# Side-chain swaps in a minibinder against an archaeal GP-PDE domain protein

A tryptophan near the end of the chain is the most distinctive residue of this site, which also includes an N-terminal strand and a short, largely hydrophobic helix. The target is a GP-PDE domain-containing protein from Candidatus Lokiarchaeota archaeon, possibly just one domain of it, and the binder is a 94-residue miniprotein. All structures and effects described here are unverified predictions from a structural model.

Target sequence: MKINNNILVIGHTGASSIAPENSLKSFQKAIELNVDFIEFDLRLSKDGEIVIVHDENTLDTTGHNGLVNEMTLRELKQLDNGGEKIPTLTELIKIAKGKIKLQPEIKVPGVTQDLVNILRKNVLIESSIVSCFEIVELLKIKEIEPTLSWGI

Starting binder: MESLAELVKKLLKKEGVDVSKFGDLDVEIAIPASVINDEELEEIAEAVVEHFKKIGKSPEEVKAFKELLKDSKIDFIILQIDSDGKVARVGFLN

A model of the two together, with the target as the first chain:
Amino acid sequence: MKINNNILVIGHTGASSIAPENSLKSFQKAIELNVDFIEFDLRLSKDGEIVIVHDENTLDTTGHNGLVNEMTLRELKQLDNGGEKIPTLTELIKIAKGKIKLQPEIKVPGVTQDLVNILRKNVLIESSIVSCFEIVELLKIKEIEPTLSWGI
Amino acid sequence: MESLAELVKKLLKKEGVDVSKFGDLDVEIAIPASVINDEELEEIAEAVVEHFKKIGKSPEEVKAFKELLKDSKIDFIILQIDSDGKVARVGFLN
């Protein structure tokens, strides 16, 4: 009898070893593998859309040298990440809601309130863990939504 | 860092987690904090503090991290394992 049902597996940027990282395909593969959470990275486009991409520059994943915060969503959607497009948070939630738990990671300031609002709207607070390497953002989470789990 | 990697291997073995079944999947493993003792938890926290110092976090940021850990109920320890079986990232979930 295995006693470790409590060990959680988190698909880092989805299933990034078998699909492009931080892509809808990667997240769908992680769901199919029945991981417990999918982890993904949040940044802001120039026009204020929450997009899912790890680095501040798109170069390593798309081959295009551009800063995420200097490109509009429309411009970001023209880039190619291994046959996939850079998703928005809304697009991810559409495929993941009700299927898998979420671990959004905040990479930049200015995302936190909108993220909490989106999680509330979709009834995802209790099934999500928000992570960030910046302590100040986690403290904002505790102030805005004390029941939201956090990670660092 | 080598002592953290050995601690992680002992915890994974103790809990019966076989990371080889994930292959080279880029995953994080969350281990319940209830299965580690206070000494092991302190070793992990010190490794994270050392990493914060290495990447340039200020003493004020390190202090805030320590206060966050003390003020929170930690439910899990997160480990990211690279393709070589080494710990690439350590974190905490509440």

Each variant is built on and compared with the parent, meaning the best design so far. Swapped residues always belong to the binder.

## Variant 1

A30->V + D71->L + N94->Q likely makes the binder looser than the parent. A30, in the binder's strand 1, pairs its backbone with target L8 and rests against it. The terminal N94 does the same with target W150, while D71 in helix 3 only grazes target K142. The variant has no reliably modelled pose, so its new contacts are unknown, and the starting design remains the parent.

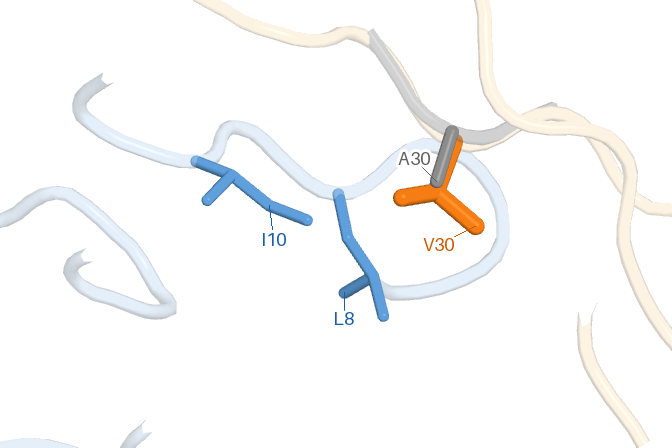
A30->V near target L8 and I10, with the old side chain in gray, the new one in orange and target residues in blue. Dashes in these pictures mark polar contacts in a single prediction; the text counts only contacts that most of the models share.

## Variant 2

The predicted affinity of A30->P + P32->G + L93->F is far below the parent's. Binder P32 had lain against target N6 and I7, and loop residue L93 against target I129. No dependable pose emerges. Proline lacks the amide hydrogen used in strand pairing, and glycine adds flexibility, so strand 1 plausibly suffers.

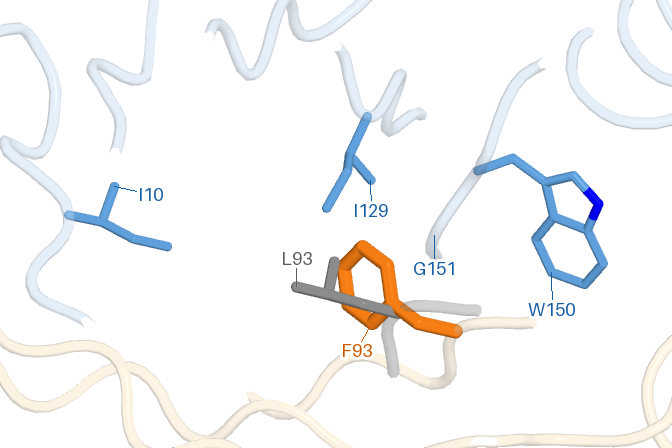
L93->F with target I10, I129, W150 and G151.

## Variant 3

With E15->Y + A30->V, predicted target binding is diminished. In the parent, E15 of helix 1 makes a backbone hydrogen bond to target N4 and touches target I7. The pose is again uncertain. Valine at 30 is shared with variant 1, which hints that a branched side chain fits poorly beside target L8.

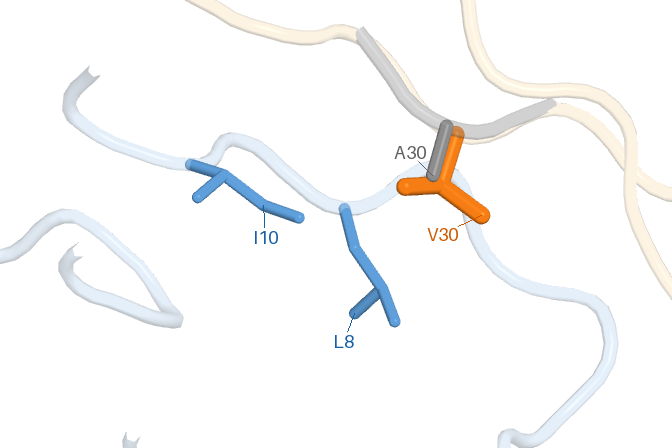
A30->V beside target L8 and I10.

## Variant 4

D26->L + N94->Q is expected to loosen binding relative to the parent. The binder's loop residue D26 pairs with the backbone of target H12 and also hydrogen-bonds to target H12 and S16. Leucine has no polar side chain to offer there, and glutamine lengthens the residue beside target W150. Without a trustworthy pose, neither swap can be singled out.

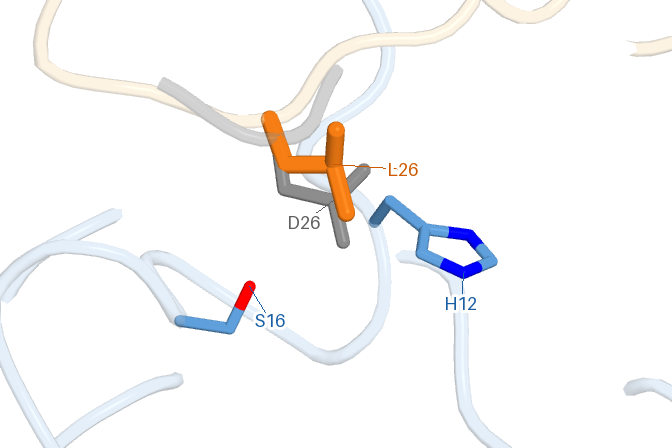
D26->L next to target H12 and S16.

## Variant 5

The computed affinity of F76->M + F92->Y + N94->Y falls far short of the parent's. F76, in binder strand 2, had contacted target L8, while F92 and N94 had paired with the backbone of target I152 and W150. The model cannot place this variant with confidence. Adding bulk and hydroxyl groups beside the target's hydrophobic tail may disturb that pairing.

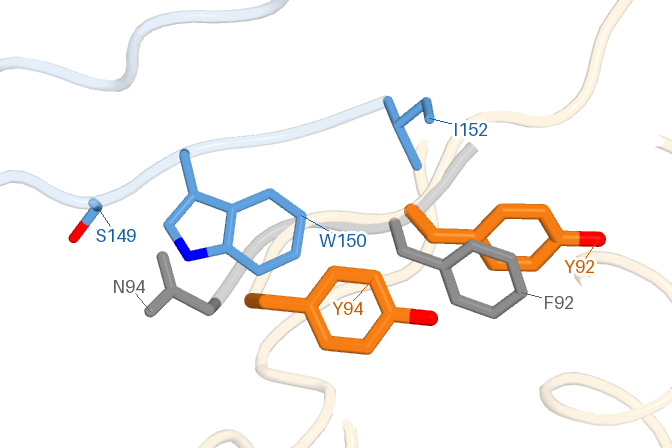
N94->Y and F92->Y with target S149, W150 and I152.

## Variant 6

For I29->T + L68->F + R89->L, modelled binding is greatly diminished, and the pose is unresolved. Binder I29 had only brushed the target strand. L68 in helix 3 had nestled against target L138 and W150, where a rigid ring may not fit. R89 in strand 3 had touched target F133 and formed a salt bridge with target E105, which leucine cannot make.

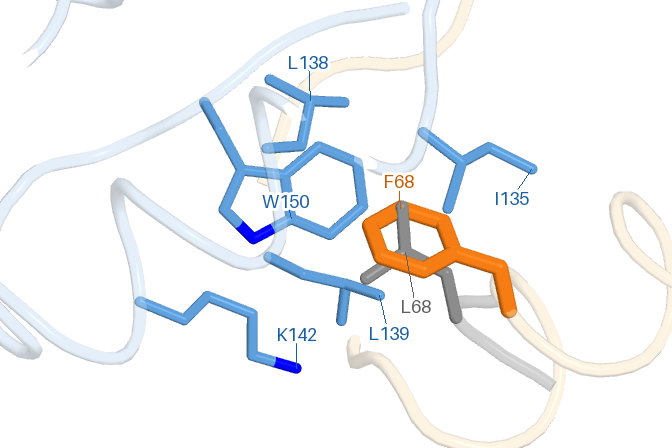
L68->F among target I135, L138, L139, K142 and W150.

## Variant 7

V17->A + A30->E is predicted to give a much looser binder than the parent. Alanine shortens a binder loop residue that had leaned on target I7, and glutamate brings a charge next to the nonpolar target L8. Both are plausible costs, though no reliable pose is available to confirm either.

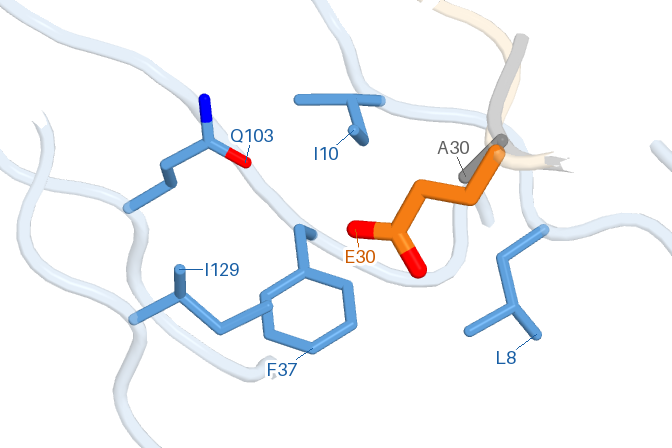
A30->E with target L8, I10, F37, Q103 and I129.

## Variant 8

The predicted affinity of F52->L + R89->K is about the same as the parent's. Leucine in helix 2 keeps the contact with target I152 and adds target F133, which binder I55 now also reaches. K89 has no lasting target contact, so the salt bridge to target E105 is gone. That bridge may be dispensable, or the new packing may offset its loss. The starting design stays the parent.

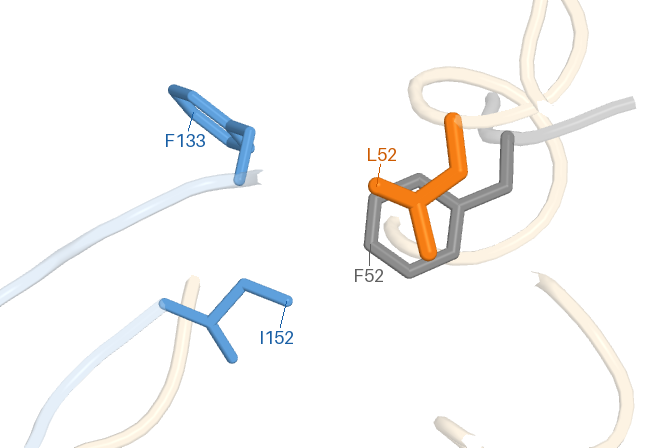
F52->L with target F133 and I152.

## Variant 9

With E15->L + A30->V + L68->V, predicted binding is diminished. Valine at 68 has less reach than the leucine that met target L138 and W150, and the branched residue again sits beside target L8. No clear pose is obtained. A30->V has now fared poorly with different partners, which strengthens the suspicion without isolating it.

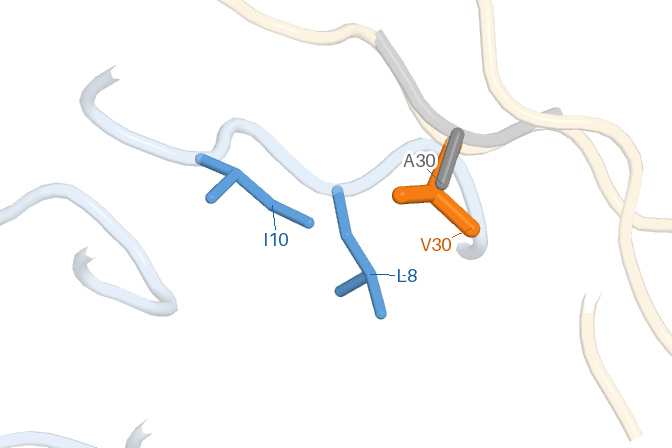
A30->V against target L8 and I10.

## Variant 10

E15->Y + E28->F + A64->Q likely makes the binder tighter than the parent. F28, in strand 1, retains the backbone pairing with target I10 and the packing on target I10 and H12, and extends to target E39. Replacing a carboxylate with a ring plausibly suits this mixed hydrophobic and acidic patch. Q64 touches target I135 as alanine did, whereas Y15 loses the bond to target N4 and only skims target I7. All three swaps carry forward in the new parent.

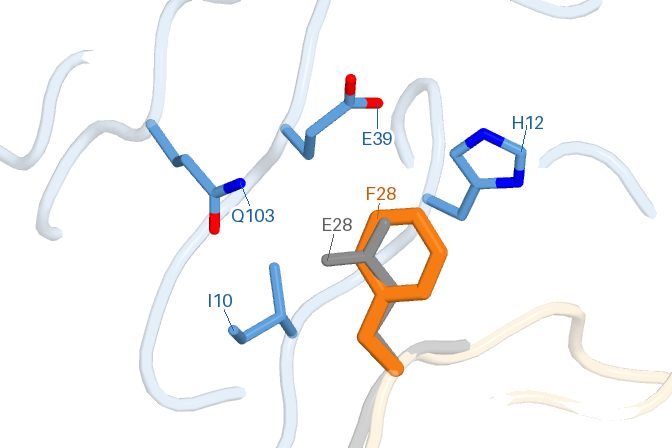
E28->F with target I10, H12, E39 and Q103.

## Variant 11

The computed affinity of D26->L + F52->L + L93->Q is higher than the parent's. L26 keeps only the backbone pairing with target H12. L52 moves from target I152 to I135, and Q93 leaves target I129 and lightly touches F133. Elsewhere, binder Y15 bonds to target N4 and packs on I7, and binder I29 reaches target I3.

The swapped residues lose contacts overall, so the gain may reflect a resettling of the whole interface. This variant becomes the parent, showing that D26->L, also present in variant 4, can be accommodated.

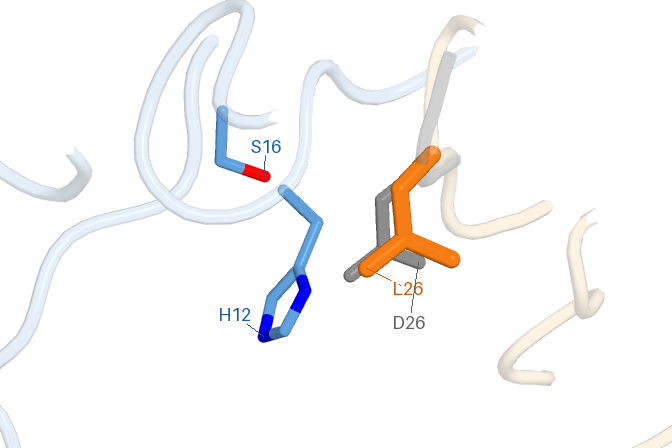
D26->L beside target H12 and S16.

## Variant 12

With F22->Y + D71->L, predicted target binding is enhanced. The binder's loop residue 22 gives up its packing on target M1, I3 and V9, and L71 only grazes target L139 and K142. New contacts appear from binder V17 to target I7, binder L26 to target S17 and binder S72 to target K142, while others are lost. The contacts do not clearly explain the gain. Both swaps pass into the new parent.

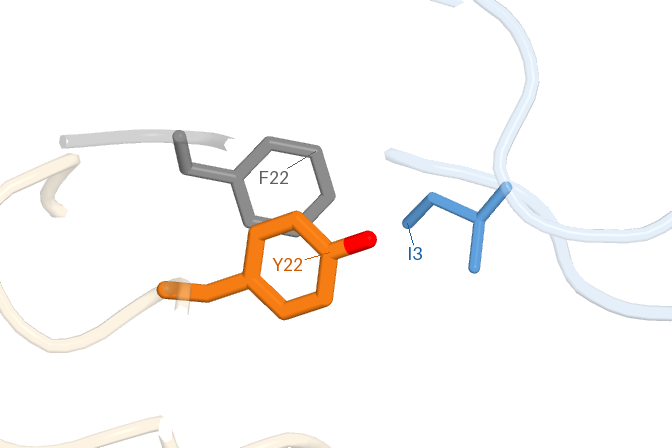
F22->Y near target I3, with the old binder laid onto the new pose.

## Variant 13

F76->W + F92->L + N94->A is expected to make the binder far looser than the parent. By this stage it is binder F76 that pairs with the backbone of target W150 and I152, while F92 covers target F133, I135, L138 and I152, and N94 lies on target F133.

W76 keeps the pairing but loses target S149, and neighbouring binder D75 loses its backbone bond with target W150. L92 retains only target I135, and A94 hardly reaches target F133. Thinner hydrophobic cover and frayed strand pairing probably both contribute.

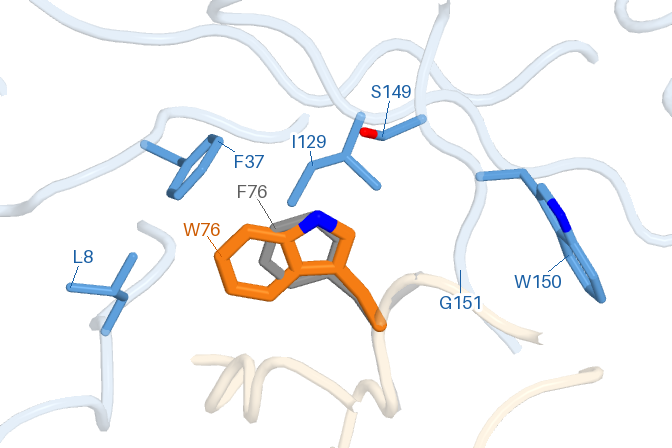
F76->W with target L8, F37, I129, S149, W150 and G151.

## Variant 14

The predicted affinity of L26->D + Q93->E roughly matches the parent's. Aspartate trades leucine's contact with target S17 for the original hydrogen bonds to target H12 and S16, and E93 stays marginal to target F133. Meanwhile, the salt bridges from binder K57 to target E134 and from binder D75 to target K142 disappear. Gains and losses may cancel, and the parent is retained.

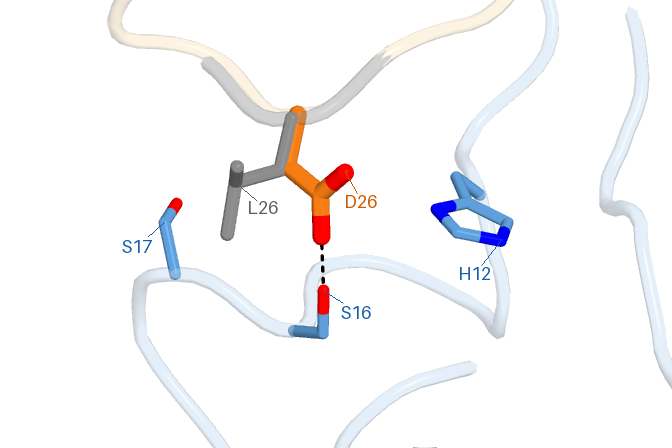
L26->D with target H12, S16 and S17.

## Variant 15

For Q93->V + N94->I, modelled binding is sharply diminished. The binder's polar terminal residues, which lay at or near target F133, both become branched and hydrophobic, and the model finds no convincing pose. The parent's modest contacts here do not account for so large an effect, although every variant that replaces N94 has fared poorly.

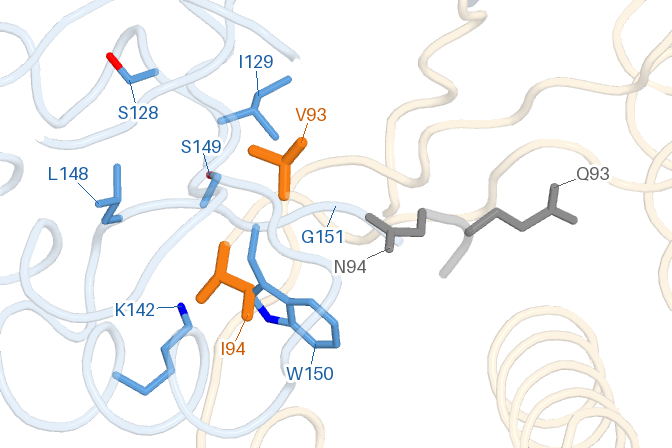
Q93->V and N94->I near target I129, K142, S149 and W150, with the variant laid onto the earlier design's pose.

## Variant 16

L25->M + Q64->E + L69->A likely leaves the binder much looser than the parent. M25 moves from the fringe of target S17 onto target A15. In helix 3, E64 loses target L139 and nearly loses I135, and A69 no longer reaches target W150. Binder L52 also slips off target I135. A charge facing the target's hydrophobic helix and a shortened side chain beside its tryptophan are both reasonable explanations.

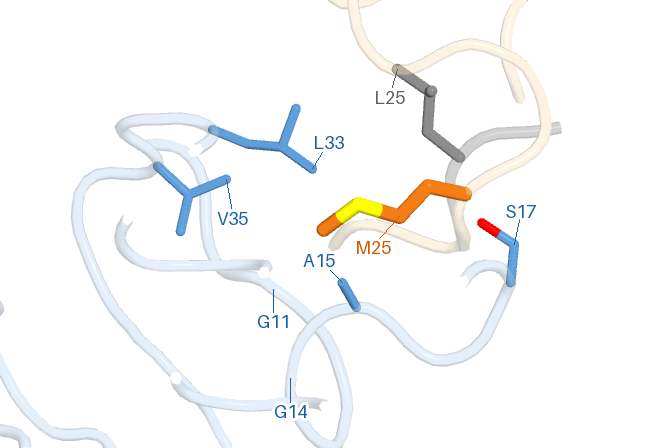
L25->M with target G14, A15, S17, L33 and V35.

## Variant 17

The computed affinity of K21->D + I29->L exceeds the parent's. Loop position 21 has no persistent target contact before or after, and L29 rests on target V9 as isoleucine did. Binder Y15 regains target I7 and binder L25 regains target M1, while binder F92 loses target L138. The benefit may be indirect, through better seating of the target's N-terminal segment. This variant is the new parent.

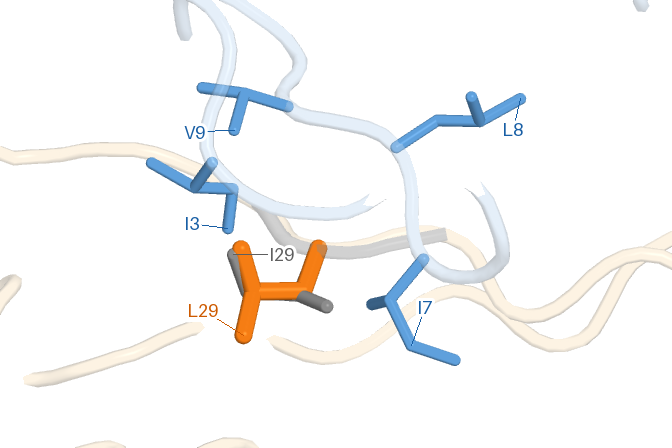
I29->L with target I3, I7, L8 and V9.

## Variant 18

With A30->V + D84->N + G91->A, predicted target binding is greatly diminished. The pose shifts: V30 pairs with target N6 instead of L8, and binder L26 now pairs with target I10, indicating a slip in strand register. Binder contacts with target M1, I3 and N4 are lost. N84 stays clear of the target, and A91 brushes target I129, W150 and G151. The slip fits the idea that position 30 needs a small residue, though A91 could contribute. The parent stands.

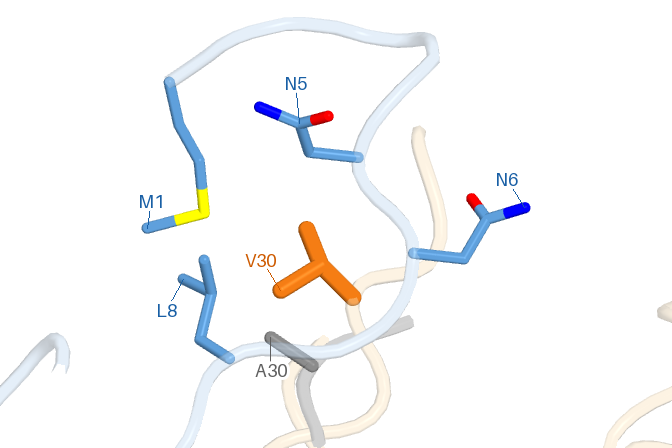
A30->V with target M1, N5, N6 and L8, the old binder laid onto the new pose.

## The resulting design

The best design is variant 17, which accumulates E15->Y + K21->D + F22->Y + D26->L + E28->F + I29->L + F52->L + A64->Q + D71->L + L93->Q. It is predicted to bind far better than the starting design, with a confidently modelled interface.

Final binder: MESLAELVKKLLKKYGVDVSDYGDLLVFLAIPASVINDEELEEIAEAVVEHLKKIGKSPEEVKQFKELLKLSKIDFIILQIDSDGKVARVGFQN

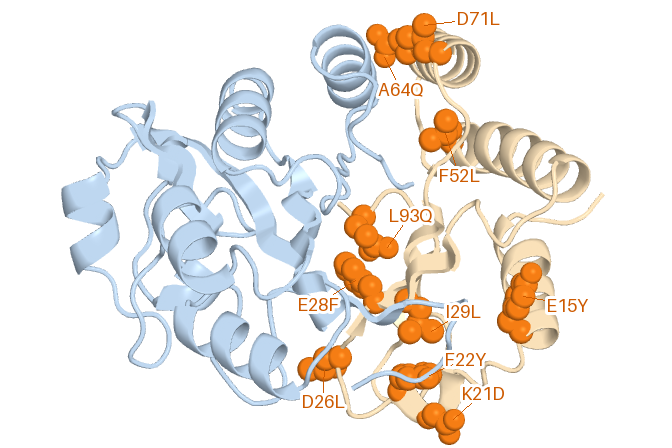
The final complex, with the target in pale blue, the binder in pale orange and side chains that differ from the start as orange spheres.

## What the target asks of a binder

The predictions favor a binder that pairs backbones with two stretches of the target. Binder F28 and A30 pair with target I10 and L8, while binder D75, F76 and I78 pair with target W150 and I152. Along the first stretch, the favored pattern is an aromatic ring at 28, an aliphatic residue at 29 and alanine at 30, with binder Y15, V17 and I31 covering target I7.

The target's F133, I135, L138, L139 and W150 appear to want hydrophobic cover, supplied by binder L52, I55, F65, L68, L69 and F92, together with the uncharged Q64. At the rim, binder K57 and D75 complement target E134 and K142. Position 26 accommodates leucine or aspartate, and position 93 a polar residue.

Because swaps always come in groups, the cautions are inferences. The predictions argue against valine, proline or glutamate at 30, a charge at 64, shortening L69, and replacing L68, F76, F92 or N94 with the residues tried here.